# Designed helices against a histidine- and aromatic-rich face of a BON domain

## The site and the starting design

The target is a BON domain-containing protein from Betaproteobacteria, possibly a single domain of a longer chain. The site poses a mixed chemical problem. F43 and W58 offer aromatic surface, and V34 a small aliphatic patch. Around them lie polar side chains (Q30, Q40, H41, H45, Q47), a loop from H36 to F43 with backbone groups open to hydrogen bonding, and one positive charge, R88. A binder has to cover the greasy parts without leaving the polar ones unsatisfied.

Target sequence: MKMQLHALPFDSQIRVLKAVDDQIITAKIQTALVQHESMQHAFIHVQTFAGGVELTGWVSKAAQKQLAVALAADIQGVSYVVNNLSVRG

Starting binder sequence: SDEEFRELAEEILGFLAEVAEERPEFADYYEAAEELAEEYLDEGSVVRPVQYALAQLSNVKYKAGDDEEIEAAFNYYEDRFRELVDERLR

A model of the two together, with the target as the first chain:
């Protein structure tokens, strides 16, 4: 969160930091989910708002639901995770 | 089959490229998906390119708002991915 923030007024810098935080959290969670060997054969949609994360979509095994929540909760800035995943197959 | 997953990834990347061309604010999503696909062109990684490309299309869908073409494309590709996974795990 250090790119162009110094070019903005202080209050605007704070608003930009908060908005980019949600986007960065989403991207980090998506990357962690795709790269984890045990998360194959699933599709998880990630939405982040003010540090709260909602997971929707589907997994192939019940254990993947718990792993997805753990991976999301480990990302810095995540305050809580809402697990709305369903199990397929 | 691995070929079907690869073809799906290529189709999603093609759609993302078209969106990025018309709306340059989405170019980063296409570039991220393409970069990951290049990393996983090795054997045995045909599923992850699809997963990541579909995730980037989901981000584009969310950012674009009520774009019917983008939403229809996402639903179509997500359904095809789900079907291929079901076949592999059958």

The binder is a 90-residue minibinder that meets this face mainly with helices 3 and 4. On helix 3, V47 packs on H41, R48 and Y52 on V34, L54 on F43 and Y62 on Q47. The side chain of Q51 hydrogen-bonds to the backbone of M39 and A42, S58 to H45, and N59 to Q30. On helix 4, F74, E78 and F81 gather around F43 and W58, R82 and V85 reach W58, R88 and L89 lie against H41, and D86 forms a salt bridge with target R88. All structures and all outcomes described here are computed from models; none is a laboratory measurement.

## Helix 3 across Q30, V34 and Q40

Trial 1 combines Y52F/A55V. In the parent sequence Y52 packs on V34, while A55 only grazes Q30 and F43. The double mutant is a better predicted binder and becomes the new parent. F52 still packs on V34, V55 now packs on both Q30 and F43, and S58 gains contact with F43. A likely reason is the extra nonpolar surface at 55, though the trial cannot separate it from the loss of the tyrosine hydroxyl at 52.

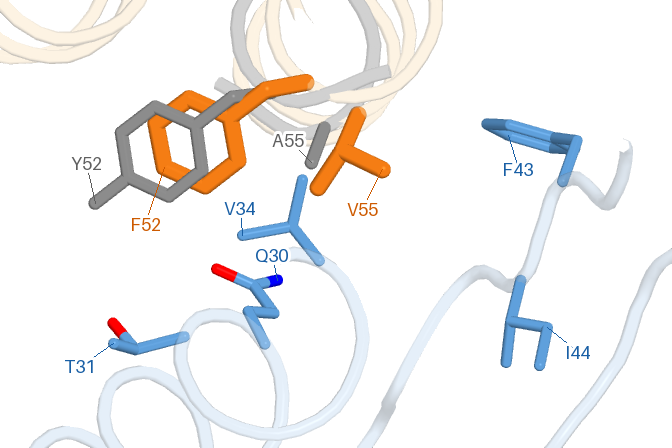
Y52F and A55V beside target residues Q30, V34 and F43, with the old side chains gray, the new ones orange and the target's residues blue. Only one of the repeated predictions is pictured each time, with dashes for its possible hydrogen bonds; the text counts only contacts that most of the models share.

Trial 2 pairs R48K/V55W. R48 hydrogen-bonds through its side chain to the backbone of V34 and Q35 and packs on Q40; V55 covers Q30 and F43. The pair is predicted to bind far worse, so the parent sequence is kept. K48 retains the bond to Q35 but not the one to V34, and W55 keeps Q30 but loses F43. S58 and N59 also lose their contacts with F43, H45 and Q30. Tryptophan may simply be too bulky here, but the shared trial leaves that open.

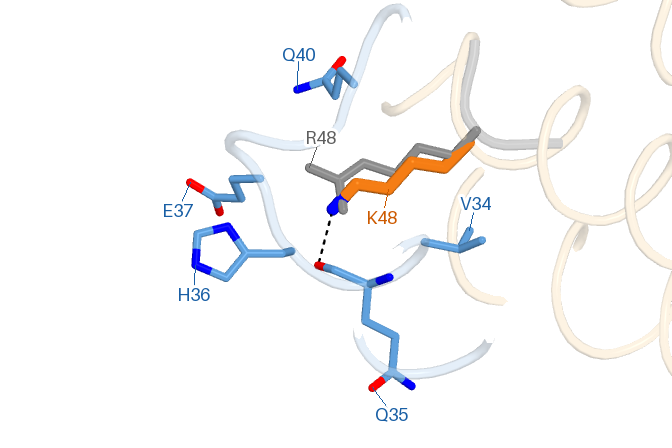
R48K near target residues V34, Q35, H36, E37 and Q40.

## Where helices 3 and 4 flank the site

Trial 3 tests Q56M/L89Y. Q56 touches Q30 only lightly, and L89 packs on H41. Predicted affinity falls sharply, and the parent does not change. The model gives no reliable placement for the variant, so its contacts cannot be read and the loss cannot be assigned to either mutation.

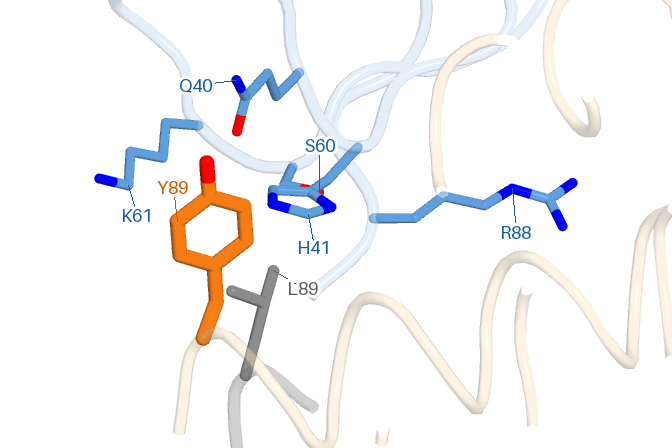
L89Y near target residues Q40, H41, S60 and R88.

Trial 4 brings R48L/F81I. R48 has the backbone bonds and Q40 contact described above, and F81 packs on F43 and W58. The variant is far inferior by the score and is set aside. Its pose is uncertain too, but leucine cannot hydrogen-bond through its side chain, so the bonds from position 48 must be lost, which probably contributes.

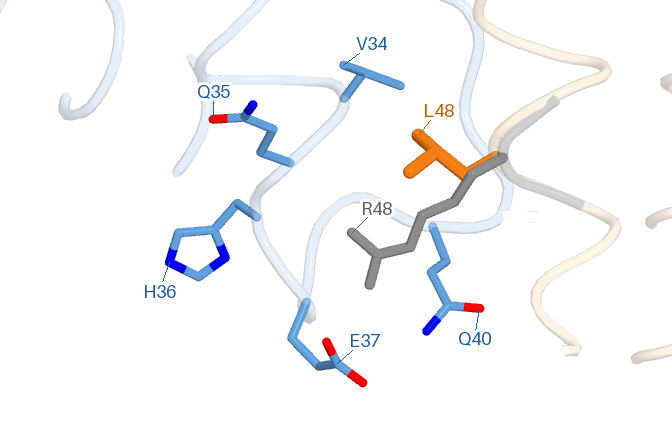
R48L laid onto the earlier design's pose, near target residues V34, Q35, H36, E37 and Q40.

Trial 5 makes four changes, L54Q/S58K/F74M/F81Y. L54, F74 and F81 all pack on F43, with F81 also on W58, while S58 packs on F43 and hydrogen-bonds to H45. The result is a much poorer predicted binder, and the parent sequence stands. No dependable interface is modelled. Placing a polar and a charged side chain next to F43 is a plausible cost, although four simultaneous changes hide the individual shares.

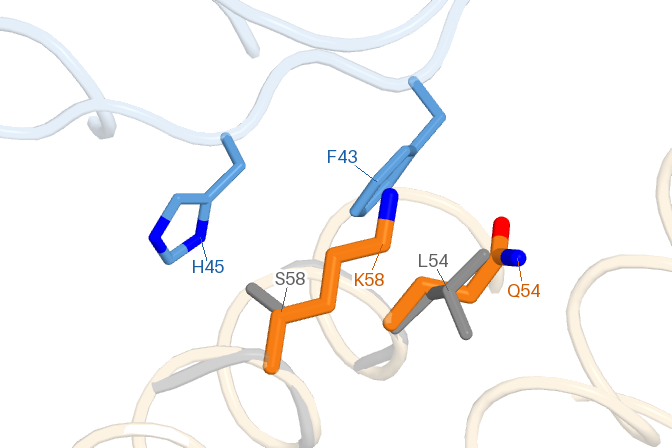
L54Q and S58K laid onto the earlier design's pose, near target residues F43 and H45.

Trial 6 turns to helix 4 with E78L/L89V. E78 hydrogen-bonds to W58, and L89 packs on H41. The pair is predicted to bind much more weakly, leaving the parent in place. Leucine at 78 cannot make the bond to W58, which may matter; how much the shorter valine at 89 adds is unknown, because the variant's pose is not trustworthy.

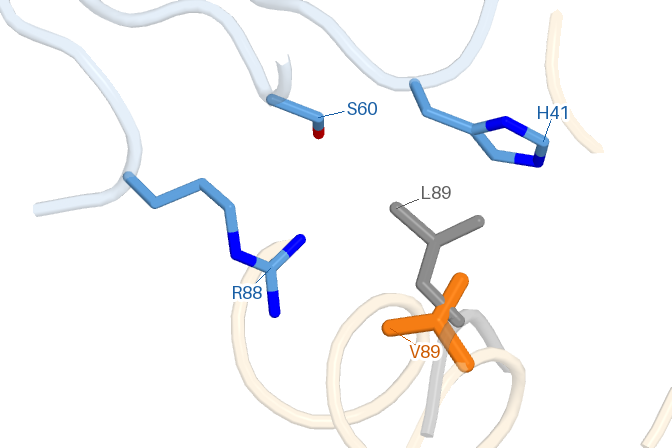
L89V laid onto the earlier design's pose, near target residues H41, S60 and R88.

## Helix 3 around position 50

Trial 7 is a single mutation, V50A. V50 makes no steady contact with the target. Predicted affinity rises by a large margin, and the variant becomes the parent sequence. A50 does not touch the target either. Nearby, V47 now packs on Q40, and Q51 packs on Q40 and adds a hydrogen bond to its backbone, while F81 gives up F43 and keeps W58. The smaller side chain may let helix 3 settle differently, but these modest contact changes do not fully explain so large a gain.

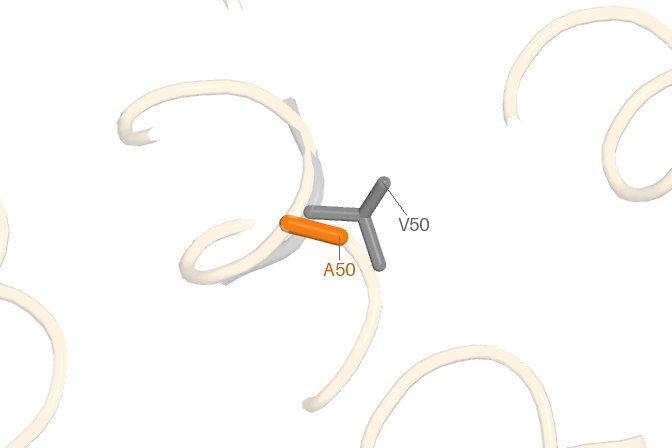
V50A, a position with no target residue close enough to be drawn.

Trial 8 applies Q51K/V55I/Q56K/F81Y. In the new parent, the side chain of Q51 bonds to the backbone of M39, Q40 and A42, V55 packs on Q30 and F43, Q56 hydrogen-bonds to Q30, and F81 packs on W58. The quadruple mutant is a far poorer predicted binder and is not carried forward. The modelled pose is too uncertain to interpret. Two added positive charges in a region of neutral polar contacts offer one possible reason, not an isolated one.

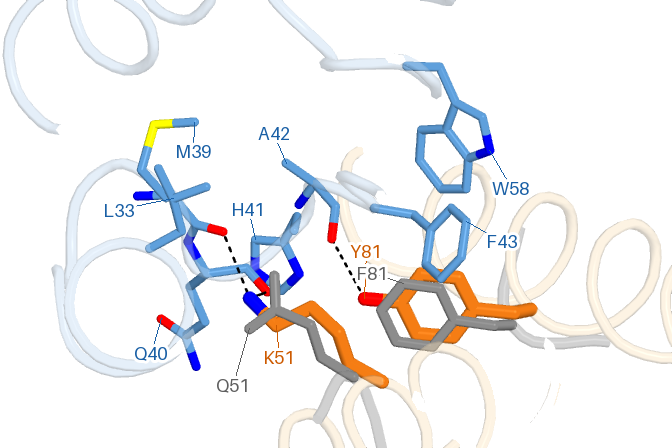
Q51K and F81Y near target residues M39, Q40, H41, A42, F43 and W58.

## The F43 contact and its surroundings

Trial 9 joins Y62L/F74M. Y62 packs on Q47, and F74 on F43. By the score the variant is far inferior, and the parent is retained. Both new side chains keep their partners, and E78 and F81 even gain contact with F43, but V47 and Q51 lose their packing on Q40 and S58 loses F43. Both mutations remove an aromatic ring, a plausible common weakness that the contact list alone does not prove.

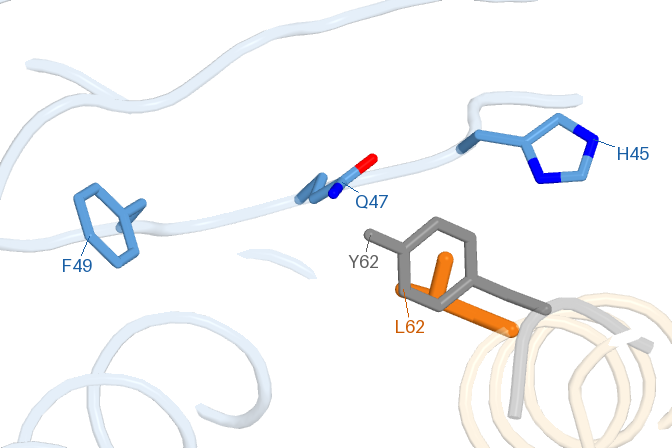
Y62L near target residues H45, Q47 and F49.

Trial 10 combines R48T/L54I/S58R/V85W. R48 bonds to the backbone of V34 and H36 and packs on V34 and Q40; L54 packs on F43; S58 packs on F43 and H45 and hydrogen-bonds to H45; V85 packs on H41 and W58. The variant is predicted to bind far worse, so nothing changes in the parent. With no confident structure to examine, the loss stays unassigned, though threonine is too short to reproduce arginine's reach.

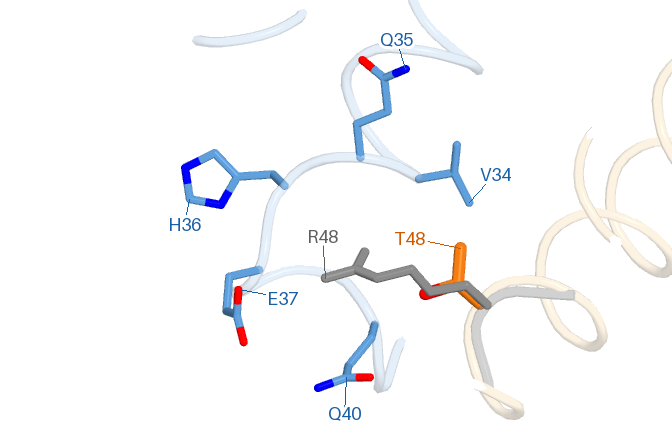
R48T laid onto the earlier design's pose, near target residues V34, Q35, H36, E37 and Q40.

Trial 11 moves to helix 2 with E35S alone. E35 has no steady target contact. Predicted affinity is essentially unchanged, and the parent sequence remains the reference. S35 stays clear of the target as well; the only listed difference is that R48 no longer packs on Q40. A position away from the interface would be expected to tolerate such a swap.

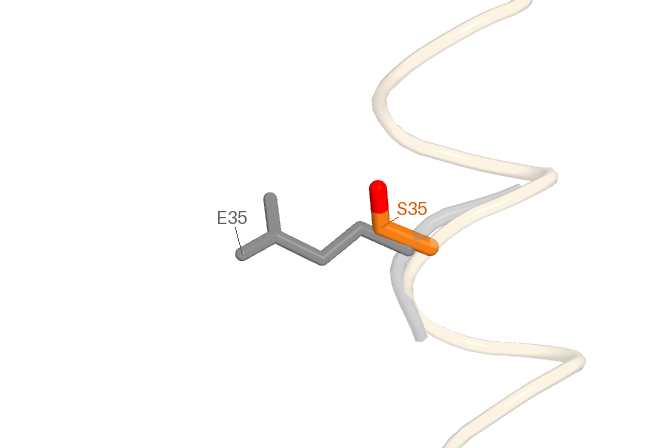
E35S, a position with no target residue close enough to be drawn.

Trial 12 isolates position 74 with F74H. F74 packs on F43. The mutant is a poorer predicted binder, by a clear but not extreme margin, and is dropped. H74 still packs on F43, and E78 joins it there. Since contact survives, the likely difference is its quality: histidine's ring is more polar than phenylalanine's and probably suits an aromatic, nonpolar partner less well.

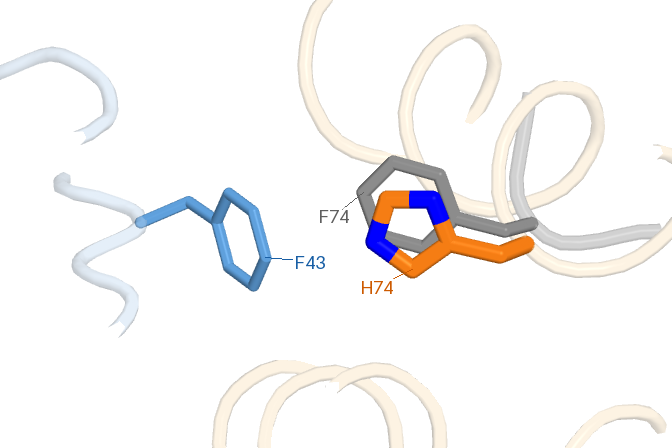
F74H beside target residue F43.

Trial 13 sets L54K/V55I/Q56V/Y62K together. L54 packs on F43, V55 on Q30 and F43, and Y62 on Q47, while Q56 hydrogen-bonds to Q30. The combination is predicted to bind much more weakly, and the parent holds. Its pose is unresolved. Valine at 56 cannot keep the side-chain bond to Q30, and lysine at 54 sets a charge where a nonpolar residue met F43; either could contribute.

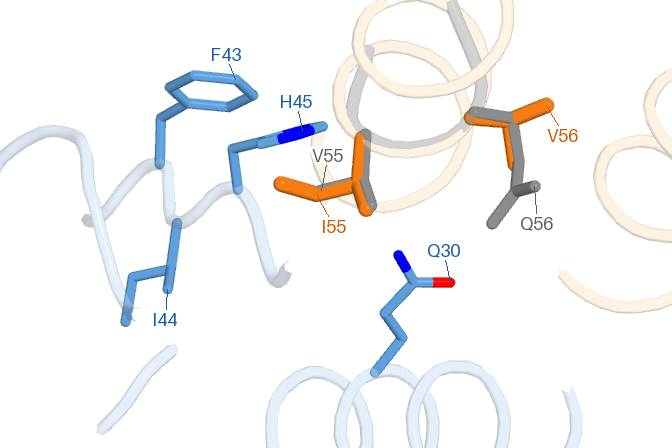
V55I and Q56V laid onto the earlier design's pose, near target residues Q30, F43, I44 and H45.

## From helix 2 to the W58 edge

Trial 14 makes the changes L36I/N59T/Y76R/R82A. L36 packs on V34, N59 hydrogen-bonds to Q30, Y76 has no steady target contact, and R82 packs on W58. The variant is predicted to bind more tightly and becomes the parent sequence. I36, T59 and A82 preserve the contacts of the residues they replace, R76 remains off the target, and R48 exchanges a backbone bond at H36 for one at Q35. With the contacts so nearly conserved, the source of the gain is unclear, and no single mutation can claim it.

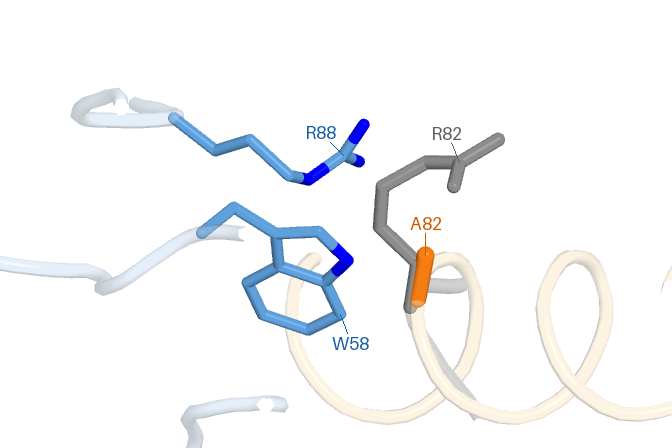
R82A near target residues W58 and R88.

Trial 15 introduces Q51E/F52Y. The side chain of Q51 bonds to the backbone of M39 and A42, and F52 packs on Q30 and V34. The pair is inferior by the score, and the parent is unchanged. Y52 keeps its packing, but E51 loses both backbone bonds and only brushes M39, H41 and A42. New bonds from binder residues Y40 and R48 to the target backbone do not make up the difference. The negative charge at 51 is the likelier problem, though the restored tyrosine may add to it.

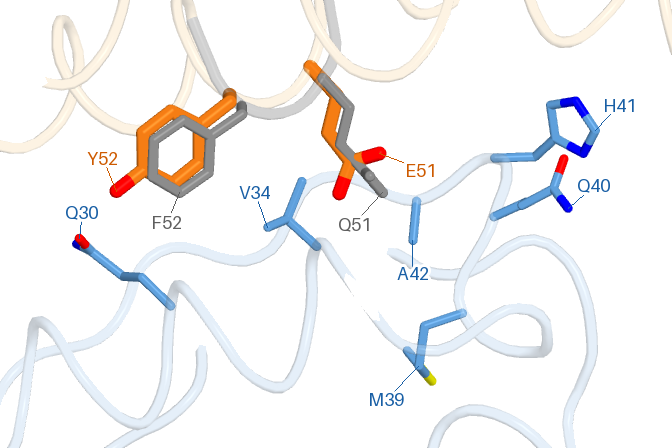
Q51E and F52Y near target residues Q30, V34, M39, Q40, H41 and A42.

Trial 16 changes helix 4 with E78N/F81W. E78 hydrogen-bonds to W58, and F81 packs on W58. The double mutant is a far poorer predicted binder and is not adopted. Asparagine is shorter and uncharged, and tryptophan is larger than phenylalanine, so either could disturb the W58 contact; without a reliable pose, the two cannot be told apart.

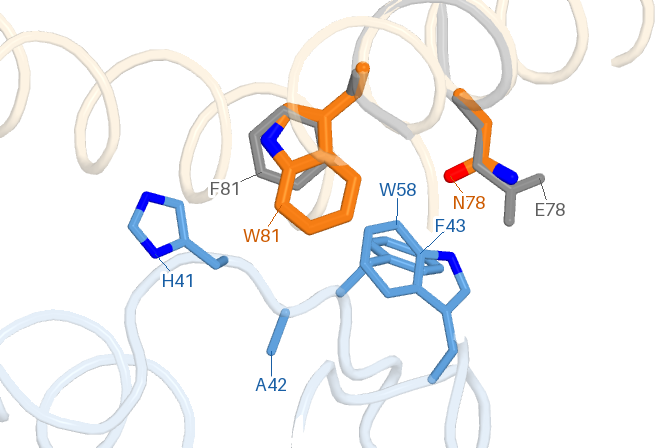
E78N and F81W laid onto the earlier design's pose, near target residues H41, A42, F43 and W58.

The best design overall is therefore the variant from trial 14. It carries L36I/V50A/Y52F/A55V/N59T/Y76R/R82A relative to the starting sequence and is a far better predicted binder than that start.

Best binder sequence: SDEEFRELAEEILGFLAEVAEERPEFADYYEAAEEIAEEYLDEGSVVRPAQFALVQLSTVKYKAGDDEEIEAAFNRYEDRFAELVDERLR

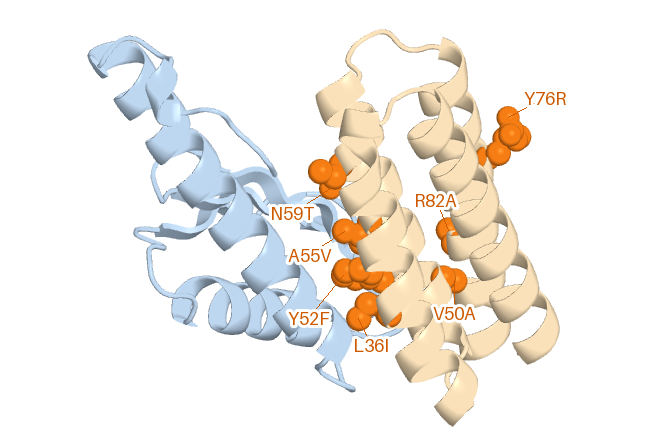
The whole final complex, with the target pale blue, the binder pale orange and the side chains that differ from the start shown as orange spheres.

## What this target wants from a binder

The predictions favor a nonpolar core on helix 3, with F52 over Q30 and V34, V55 over Q30 and F43, and L54 on F43. Phenylalanine at 52 appears in the better variant of both trials that compare it with tyrosine, yet each time another mutation accompanies it. At 55, valine comes with a gain over alanine, while tryptophan and isoleucine appear only in losing combinations.

Facing F43 from helix 4, position 74 is best kept as phenylalanine: histidine alone weakens the prediction, and methionine appears only in poorer combinations. F81 and E78, both at W58, are also best kept, since every variant that alters them scores far worse, always with other changes present. A82 is sufficient for contact with W58.

The exposed loop backbone calls for side chains that can hydrogen-bond to it. R48 and Q51 fill that role, and no replacement at either position accompanies a gain. Q56 and T59 serve Q30, and S58 serves H45; lysine or arginine at 58 appears only in much poorer combinations. Y62 on Q47 and L89 on H41 are likewise safest unchanged, on equally confounded evidence.

Away from direct contact, alanine at 50 has the clearest support, a large predicted gain from one mutation, while position 35 tolerates serine. The main things to avoid are charge beside F43, loss of hydrogen-bonding side chains along the loop, and the assumption that a retained contact means retained affinity.